Nanobody design against a DUF1816 domain-containing protein

The starting design is a nanobody (VHH) modelled against a helical stretch of a DUF1816 domain-containing protein from Oscillatoriophycideae. All structures and outcomes here come from calculation, and none has been checked at the bench. Numbering runs sequentially along each chain rather than by an antibody scheme.

Target: MAQKPWWVRIQTLDPLCTYYFGPFDTKIEALMAQFGYIEDLEAENAQGIQVVIDQFSPKELTICEDVDSVVTS

Starting nanobody: QVQLQESGGGLVQAGGSLRLSCAASGRTSGISPVGWFRQAPGTEREFVAAILWRSGRTYYADSVKGRFTISIDKAKNTVYLQMNSLKPEDTAVYYCAAFVRLPSGRFALYWGQGTQVTVSS

Computed backbone of the complex, before any changes:
């Protein structure tokens, strides 16, 4: 029986992005991994960071909205 | 190939304090973060606190914020958990865990053997 892998999903409000980091074999491995990803995003001045750890099946690992073409028109 | 040795557990009355230590040895390059988990009988192992080795950034479970403090002595390769205002609900075996980036680029999670903390009412 295949085990579903665990992922760290991080959503930000500025830039408006969703990131998936993984796969991890266990929930605890994903939990421990999240802190480095959060630190990296904070160092890049990301805003509104929210983290969810779950057994996702992401099709794309990074999904960002292009707010520049909407906001600056 | 990291060995973790916890110490400092014991029996304490509610409202009291304990300081847990986690000494890391062996191949310690690439460790980050180091953290504490706990497990009471019949429950899953629960996150308590973590510290990033280089930056010193700390993270806490909501149930322990303001009462527990994680810290690191890099010279001794030792991570501490200062537990204040202890409650009977904090009774558990406390495990140290180290998250390590391996040369292969994969990650490994290493555990200590655990130290018992018992908080009496």
């Amino acid at each position: 029986m295949a085990q579903k892998p665990w992922w760290v999903r991080i959503q930000t409000l500025d830039p408006l992005c969703t990131y998936y980091f993984g796969p991890f074999d266990t929930k605890i491995e994903a939990l421990m991994a999240q802190f480095g990803y959060i630190e990296d995003l904070e160092a890049e001045n990301a805003q509104g960071i929210q983290v969810v750890i779950d057994q996702f099946s992401p099709k794309e690992l990074t999904i960002c909205e292009d707010v520049d073409s909407v906001v600056t028109s | 190939q990291v060995q973790l040795q916890e110490s400092g557990g014991g029996l304490v009355q509610a409202g009291g304090s304990l300081r847990l230590s986690c000494a890391a040895s062996g191949r310690t390059s690439g460790i980050s973060p180091v953290g504490w988990f706990r497990q009471a009988p019949g429950t899953e192992r629960e996150f308590v606190a973590a510290i990033l080795w280089r930056s010193g950034r700390t993270y806490y479970a909501d149930s322990v914020k303001g009462r527990f403090t994680i810290s690191i002595d890099k010279a001794k390769n030792t991570v501490y958990l200062q537990m204040n205002s202890l409650k009977p609900e904090d009774t558990a075996v406390y495990y140290c865990a180290a998250f390590v980036r391996l040369p292969s680029g994969r990650f490994a999670l290493y555990w200590g053997q655990g130290t018992q903390v018992t908080v009496s009412s």

The binder's framework residues Phe37, Arg45 and Trp111 gather around target Ile28, while its Phe37 and Phe47 meet target Leu31. Target Met32 is surrounded by binder Pro33 in CDR1, Phe37, and Phe99 and Leu109 in CDR3. Target Phe35 lies against binder Phe47 and the CDR2 residues Ala50, Leu52 and Tyr59. At the polar end, binder Ser55 hydrogen-bonds to target Glu39 and binder Arg57 forms a salt bridge with target Glu42. This design is the initial running best, and every change below is in the binder.

The first mutant, Leu52Val + Tyr59Phe + Ala97Leu + Leu109His, is predicted to be very harmful. Val52 and Phe59 keep their predecessors' partners, Leu97 reaches target Met32, and binder Arg101 gains a salt bridge to target Asp40. His109, however, hydrogen-bonds to target Glu29 and gives up the leucine's contacts with Ile28 and Met32. Losing that hydrophobic cover may outweigh the gains, though no change is tested alone.

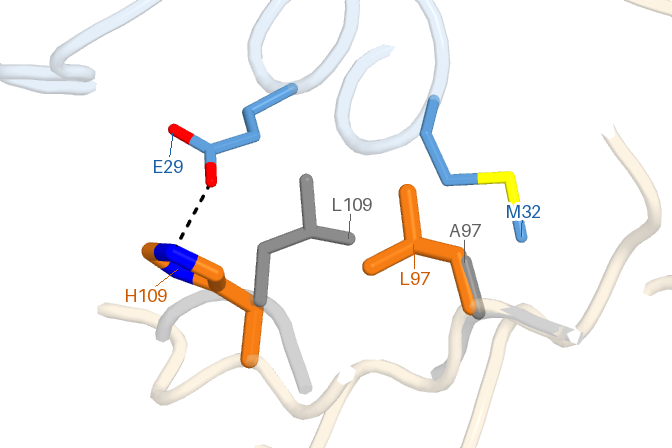
Leu109His and Ala97Leu near target Glu29 and Met32, with the old binder laid onto the new pose, old side chains gray, new ones orange and target residues blue. These views use one predicted model apiece and draw its polar contacts as dashes; the text follows the consensus of the predictions, so the two can differ.

Phe107Ile, in CDR3, is a far poorer predicted binder. Neither side chain touches the target consistently, and the only loss is elsewhere, between binder Phe47 and target Leu31. The contacts hardly explain so large a drop; a beta-branched residue may alter the loop's shape.

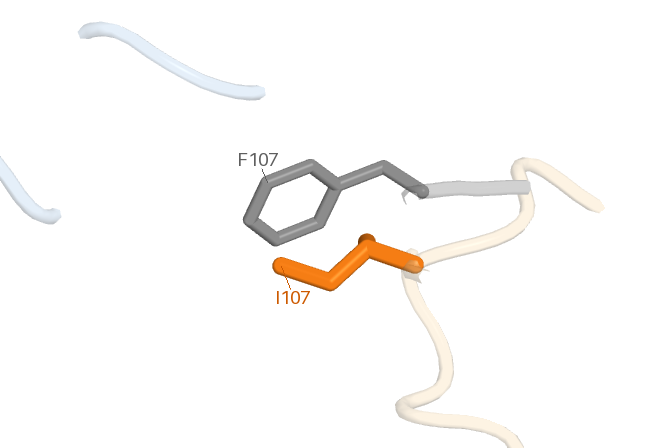
Phe107Ile, with no target residue close enough to be drawn.

Ala50Trp + Tyr59His + Phe99Val is strongly disfavored by the calculation, which finds no reliable placement for the binder. Positions 50 and 59 both faced target Phe35, and Phe99 spanned target Glu29, Met32 and Ala33. Tryptophan may crowd the first patch while valine underfills the second.

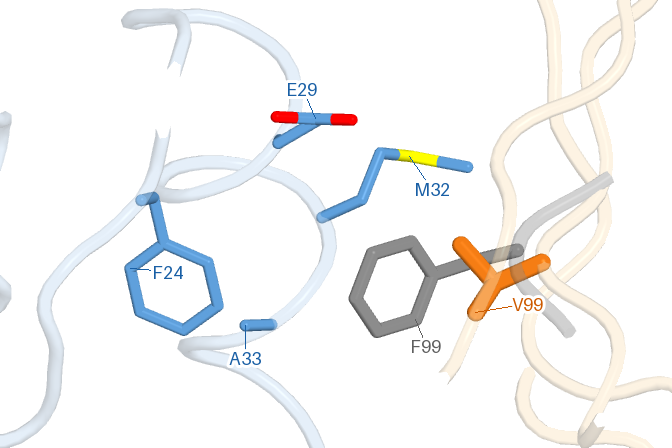
Phe99Val laid onto the earlier design's pose, with target Phe24, Glu29, Met32 and Ala33.

Pro33Asn is predicted to boost binding. The CDR1 proline simply rested against target Met32, whereas asparagine hydrogen-bonds to that residue's backbone. Its amide can donate a bond that proline cannot, which probably explains the gain from this lone change. It becomes the running best.

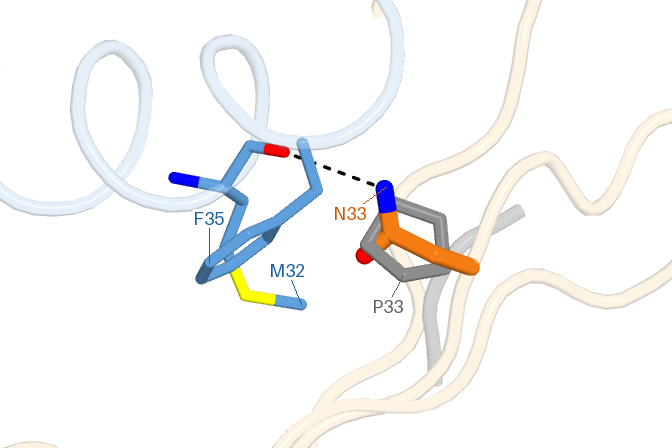
Pro33Asn beside target Met32 and Phe35.

Gly35Arg + Leu52Phe + Leu109Val is predicted to be highly deleterious, and the modelled complex is too uncertain to read. Binder Gly35 only grazed target Met32, so arginine there may force a long, charged chain toward a hydrophobic spot. Both replaced leucines also made direct contacts, leaving the cause open.

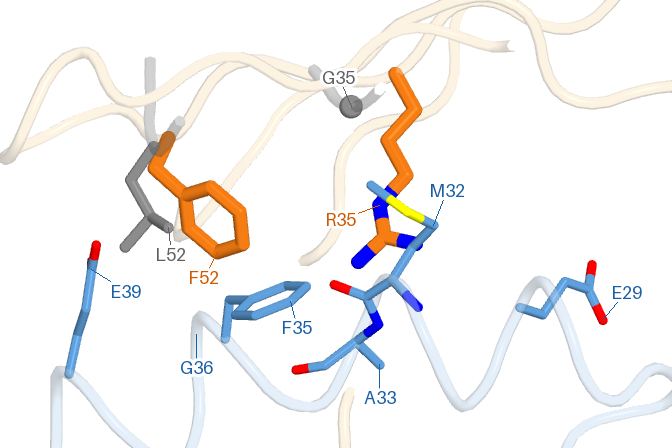
Leu52Phe and Gly35Arg with target Glu29, Met32, Ala33, Phe35, Gly36 and Glu39.

With Ala50Asp + Ser55Tyr + Phe99Leu + Leu109Arg, binding is predicted to diminish sharply, again without a dependable pose. Charges replace nonpolar residues that faced target Phe35, Ile28 and Met32, and the serine that bonded to target Glu39 is gone. The cost of burying those charges is a plausible explanation.

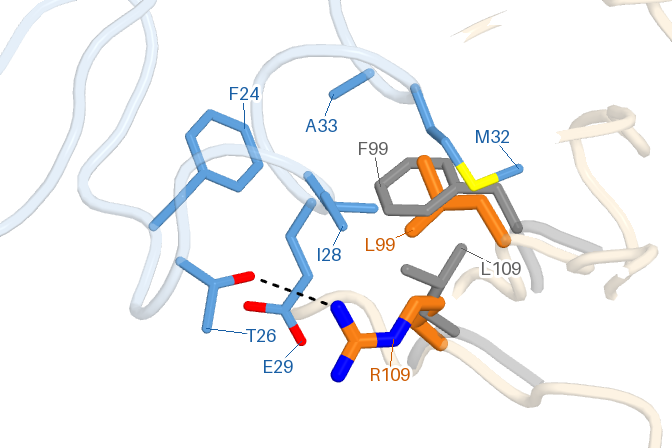
Phe99Leu and Leu109Arg with target Phe24, Thr26, Ile28, Glu29, Met32 and Ala33.

Val34Lys is a much poorer predicted binder. Both residues merely brush target Met32, so the contacts offer no explanation. This position usually points into a nanobody's core, where lysine could disturb the support for CDR1.

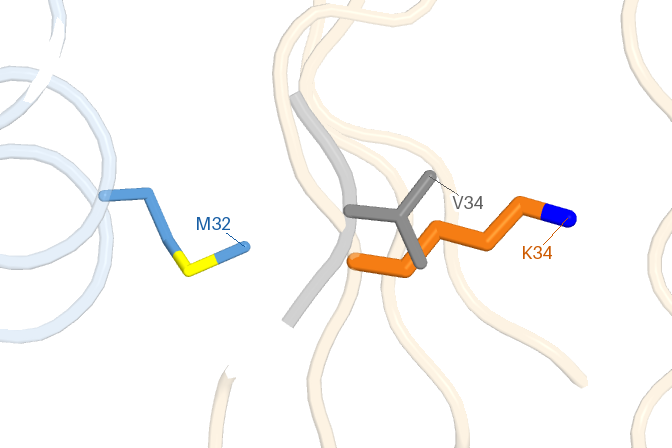
Val34Lys near target Met32.

Asn33His + Val34Ile + Gly35Tyr + Phe99Tyr is predicted to be severely harmful, and no trustworthy binding mode emerges. The mutant replaces the asparagine bonded to target Met32's backbone and enlarges several residues around that methionine, so overcrowding is a reasonable guess.

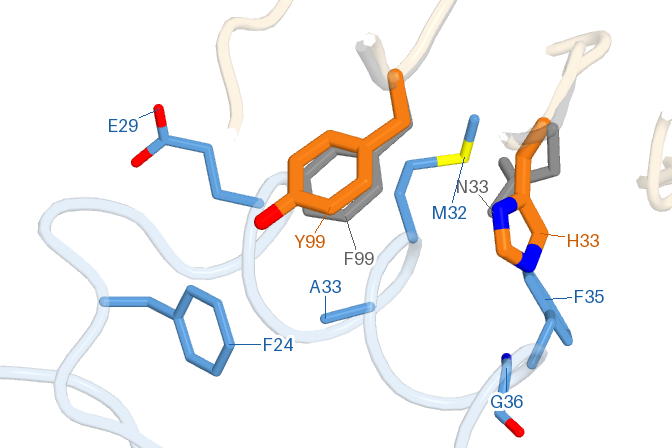
Phe99Tyr and Asn33His laid onto the earlier design's pose, with target Phe24, Glu29, Met32, Ala33, Phe35 and Gly36.

Ser32Ile + Arg54Gly + Phe99Leu is predicted to be about neutral. Binder positions 32 and 54 have no persistent partner before or after. Leu99 lets go of target Glu29 but holds Met32 and Ala33, while binder Phe107 picks up target Phe24. Leucine seems adequate in this setting, but the running best stays as it is.

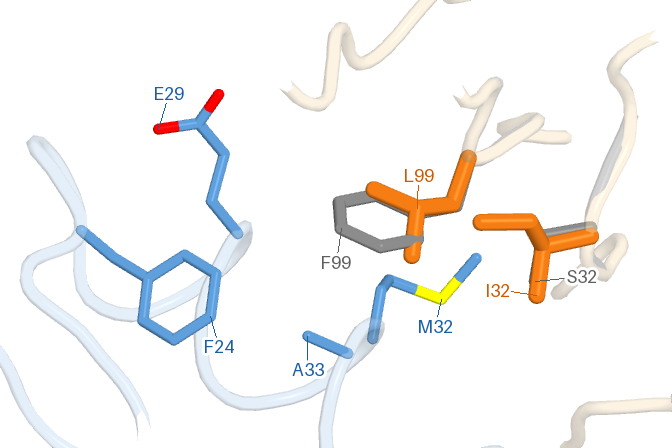
Phe99Leu and Ser32Ile, shown with target Phe24, Glu29, Met32 and Ala33.

Ser55Gly + Phe99Val + Leu109His is heavily disfavored by the calculation. The binder shifts, Gly55 loses the hydrogen bond to target Glu39, and Val99 retains only target Met32. His109 leaves target Ile28, meets Phe24 and bonds to the backbone of Glu29. Binder Arg101 again pairs with target Asp40, but the new contacts apparently cannot replace the original fit.

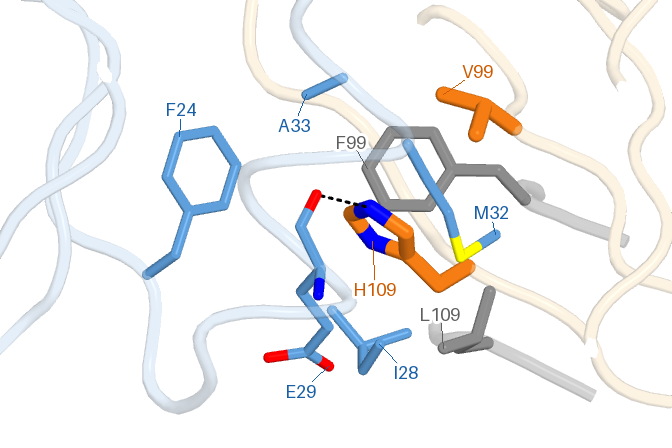
Leu109His and Phe99Val with target Phe24, Ile28, Glu29, Met32 and Ala33.

Ser32Asp + Tyr59Trp + Phe107His is predicted to be helpful. Trp59 touches target Phe35 and Ile38, as the tyrosine does in the running best, and its broader ring may cover them more fully. Neither Asp32 nor His107 has a stable partner in this model, so the contacts do not settle which change matters. All three carry forward into the new running best.

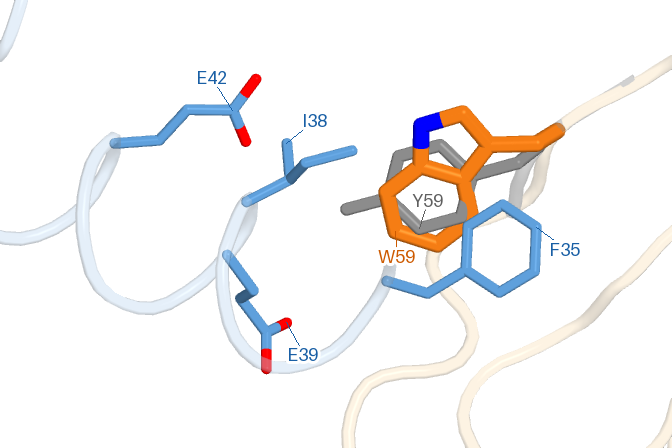
Tyr59Trp with target Phe35, Ile38, Glu39 and Glu42.

Asn33Tyr + Gly35Pro + Phe99Tyr + Leu109Val is predicted to diminish binding greatly, leaving no credible pose. Every replaced residue lay at or near target Met32, and proline may also distort the binder's strand. Arginine, tyrosine and proline at binder position 35 have now each accompanied this result, though always alongside other changes.

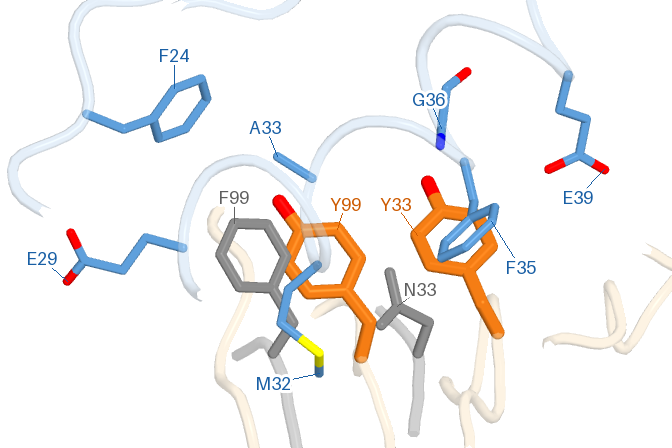
Phe99Tyr and Asn33Tyr with target Phe24, Glu29, Met32, Ala33, Phe35, Gly36 and Glu39.

Asn33Asp + Leu52Gly + Arg57Tyr + Leu109Phe is a far poorer predicted binder. Asp33 bonds to the backbone of target Gly36 instead of Met32 and brings its negative charge near Glu39. Gly52 abandons target Phe35, and Tyr57 cannot keep the salt bridge to Glu42. Phe109 gains target Phe24 and Ala33 but drops Ile28, while the framework releases target Leu31. These losses seem to outweigh binder Arg101's new contacts with target Tyr37 and Asp40.

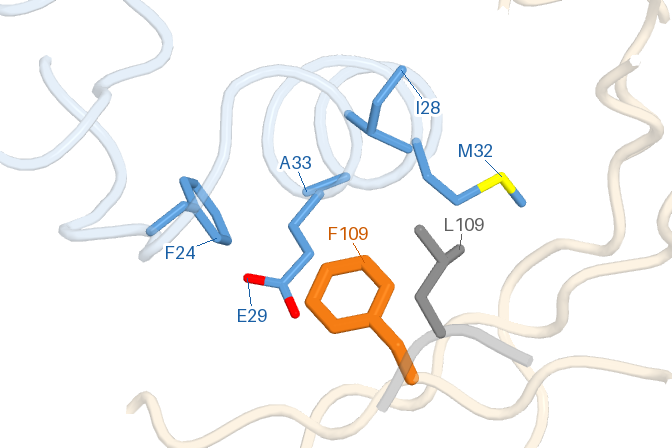
Leu109Phe with target Phe24, Ile28, Glu29, Met32 and Ala33.

Asn33Pro + Leu52Asn + Arg54Gly + Trp59Tyr is predicted to be deleterious. Pro33 touches target Met32 and Phe35 but forfeits the hydrogen bond, in keeping with the earlier gain from asparagine. Asn52 trades nonpolar contact with Phe35 for a bond to its backbone, Tyr59 loses target Ile38, and Gly54 remains uninvolved. Binder Asp32 also approaches target Glu39, which may add repulsion.

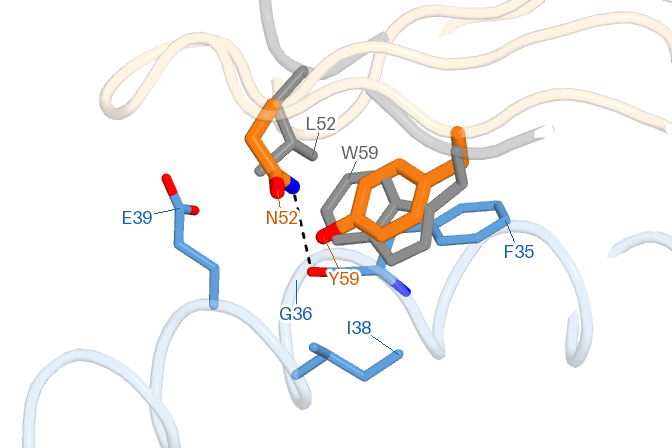
Leu52Asn and Trp59Tyr with target Phe35, Gly36, Ile38 and Glu39.

Asn33Leu + Ala50Val + Arg57Ser + Phe99Trp is predicted to be essentially harmless. Leu33 swaps the backbone bond for nonpolar contact with target Met32 and Phe35. Val50 stays against Phe35, although binder Leu52 slips off it. Ser57 exchanges the salt bridge to target Glu42 for a hydrogen bond to Glu39, and Trp99 extends to target Phe24. Added hydrophobic contact may balance the losses, and the running best is unchanged.

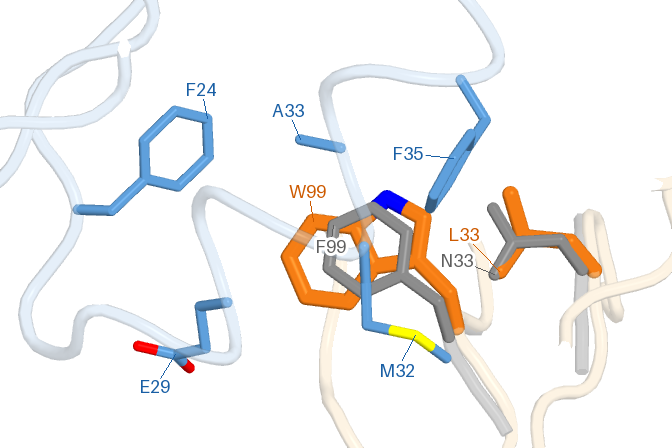
Phe99Trp and Asn33Leu with target Phe24, Glu29, Met32, Ala33 and Phe35.

Ser29Asp + Ser55Glu + Val100Leu + Arg106Glu is favored by the calculation. Only Glu55 touches the target, replacing a hydrogen bond to Glu39 with a like-charge contact that would normally be a liability. However, binder Arg57 now bridges to Glu39 as well as Glu42, perhaps easing the repulsion. Binder Phe99 gains target Phe24 and binder Arg101 gains target Tyr37, while binder Leu109 leaves target Ile28. The benefit may lie in these indirect adjustments, and the whole set joins the running best.

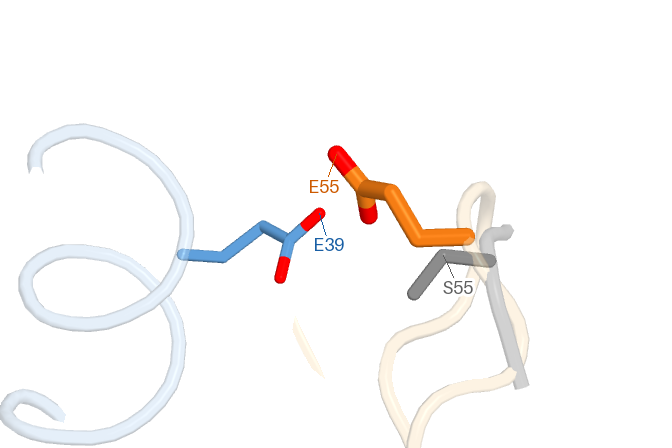
Ser55Glu beside target Glu39.

Asp32Asn + Phe99Leu + His107Phe is predicted to diminish binding. In the running best, His107 now touches target Phe24 and hydrogen-bonds to the backbone of Pro23; phenylalanine keeps the contact but cannot make the bond. Leu99 loses Phe24, Asn32 loses a faint touch on target Gly36, and binder Arg101 parts from target Tyr37 and Asp40. Leu99 was tolerated earlier, so its effect may depend on context, or the other changes may be responsible.

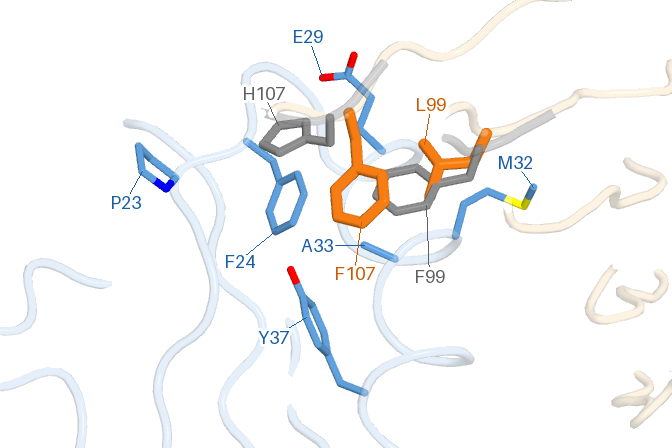
Phe99Leu and His107Phe with target Pro23, Phe24, Glu29, Met32, Ala33 and Tyr37.

Ala50Thr + Arg57Gly + Phe99Met is a poorer predicted binder. Thr50 still meets target Phe35, but Gly57 surrenders the salt bridges to Glu39 and Glu42, and Met99 trades target Phe24 for Glu29. Binder Arg54 steps in to pair with Glu39, though binder Asp32 also draws near that acid. Unlike the earlier serine, Gly57 offers no substitute bond, which may contribute to the decline.

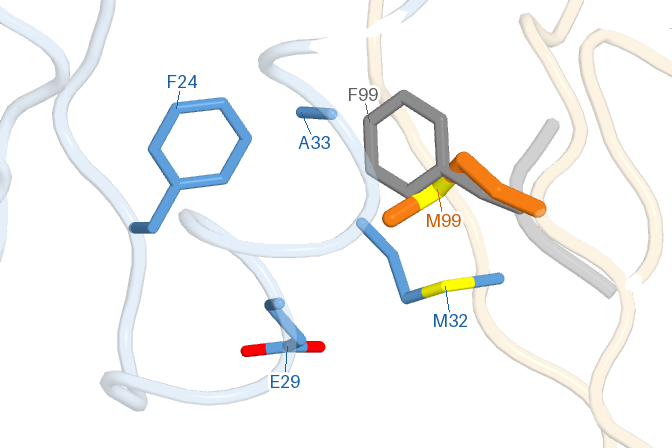
Phe99Met with target Phe24, Glu29, Met32 and Ala33.

Asp29Ser is predicted to be neutral. Neither residue holds a contact with the target, and this reversion suggests that Asp29 contributed little to the gain it arrived with. The running best keeps the aspartate.

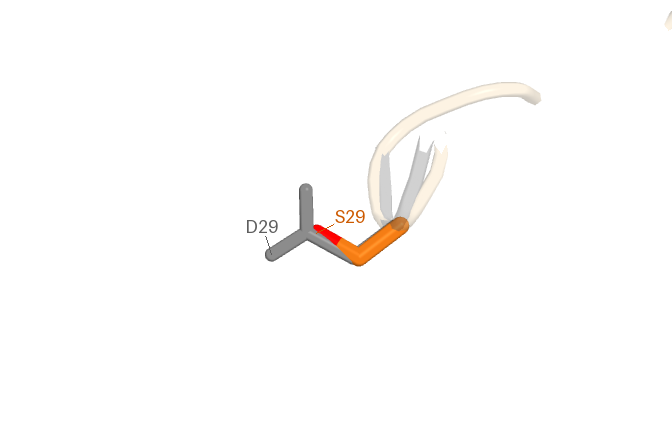
Asp29Ser, with no target residue near enough to be shown.

The best design overall therefore carries Ser29Asp + Ser32Asp + Pro33Asn + Ser55Glu + Tyr59Trp + Val100Leu + Arg106Glu + Phe107His. It is a far better predicted binder than the start, with a confidently modelled interface.

Final nanobody: QVQLQESGGGLVQAGGSLRLSCAASGRTDGIDNVGWFRQAPGTEREFVAAILWREGRTWYADSVKGRFTISIDKAKNTVYLQMNSLKPEDTAVYYCAAFLRLPSGEHALYWGQGTQVTVSS

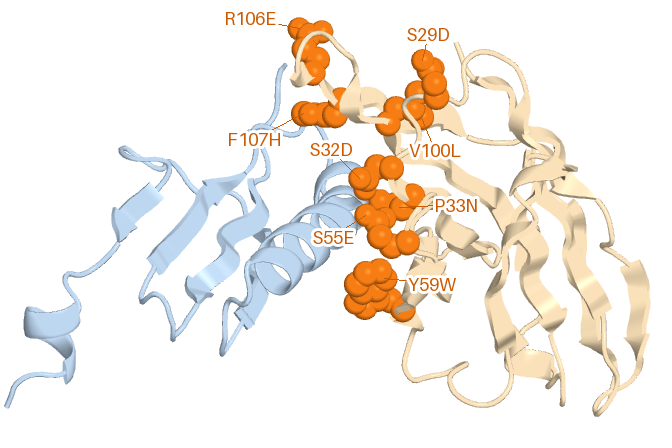
The whole final complex, with the target pale blue, the binder pale orange and the side chains that differ from the start as orange spheres.

For this target, the predictions favor hydrophobic cover over its Ile28, Leu31, Met32 and Phe35. The binder supplies this through framework Phe37, Phe47 and Trp111, a small residue at 50, Leu52, Trp59, Leu109 and a large nonpolar residue at 99, where phenylalanine or tryptophan can also reach target Phe24. Around that patch, the predictions favor binder Asn33 and His107 bonding to the backbone of target Met32 and Pro23, and binder Arg57 and Arg101 facing the acidic Glu39, Glu42 and Asp40. Of the helpful changes, only Asn33 is shown to work alone, and the Arg101 salt bridge also appears in much poorer mutants.

The clearest things to avoid are lysine at binder position 34 and isoleucine at 107, each predicted to be very harmful despite little direct contact. Mutants that replace binder Gly35, Leu52 or Leu109, or put tryptophan or aspartate at 50, are also consistently disfavored, though that evidence comes only from combined changes.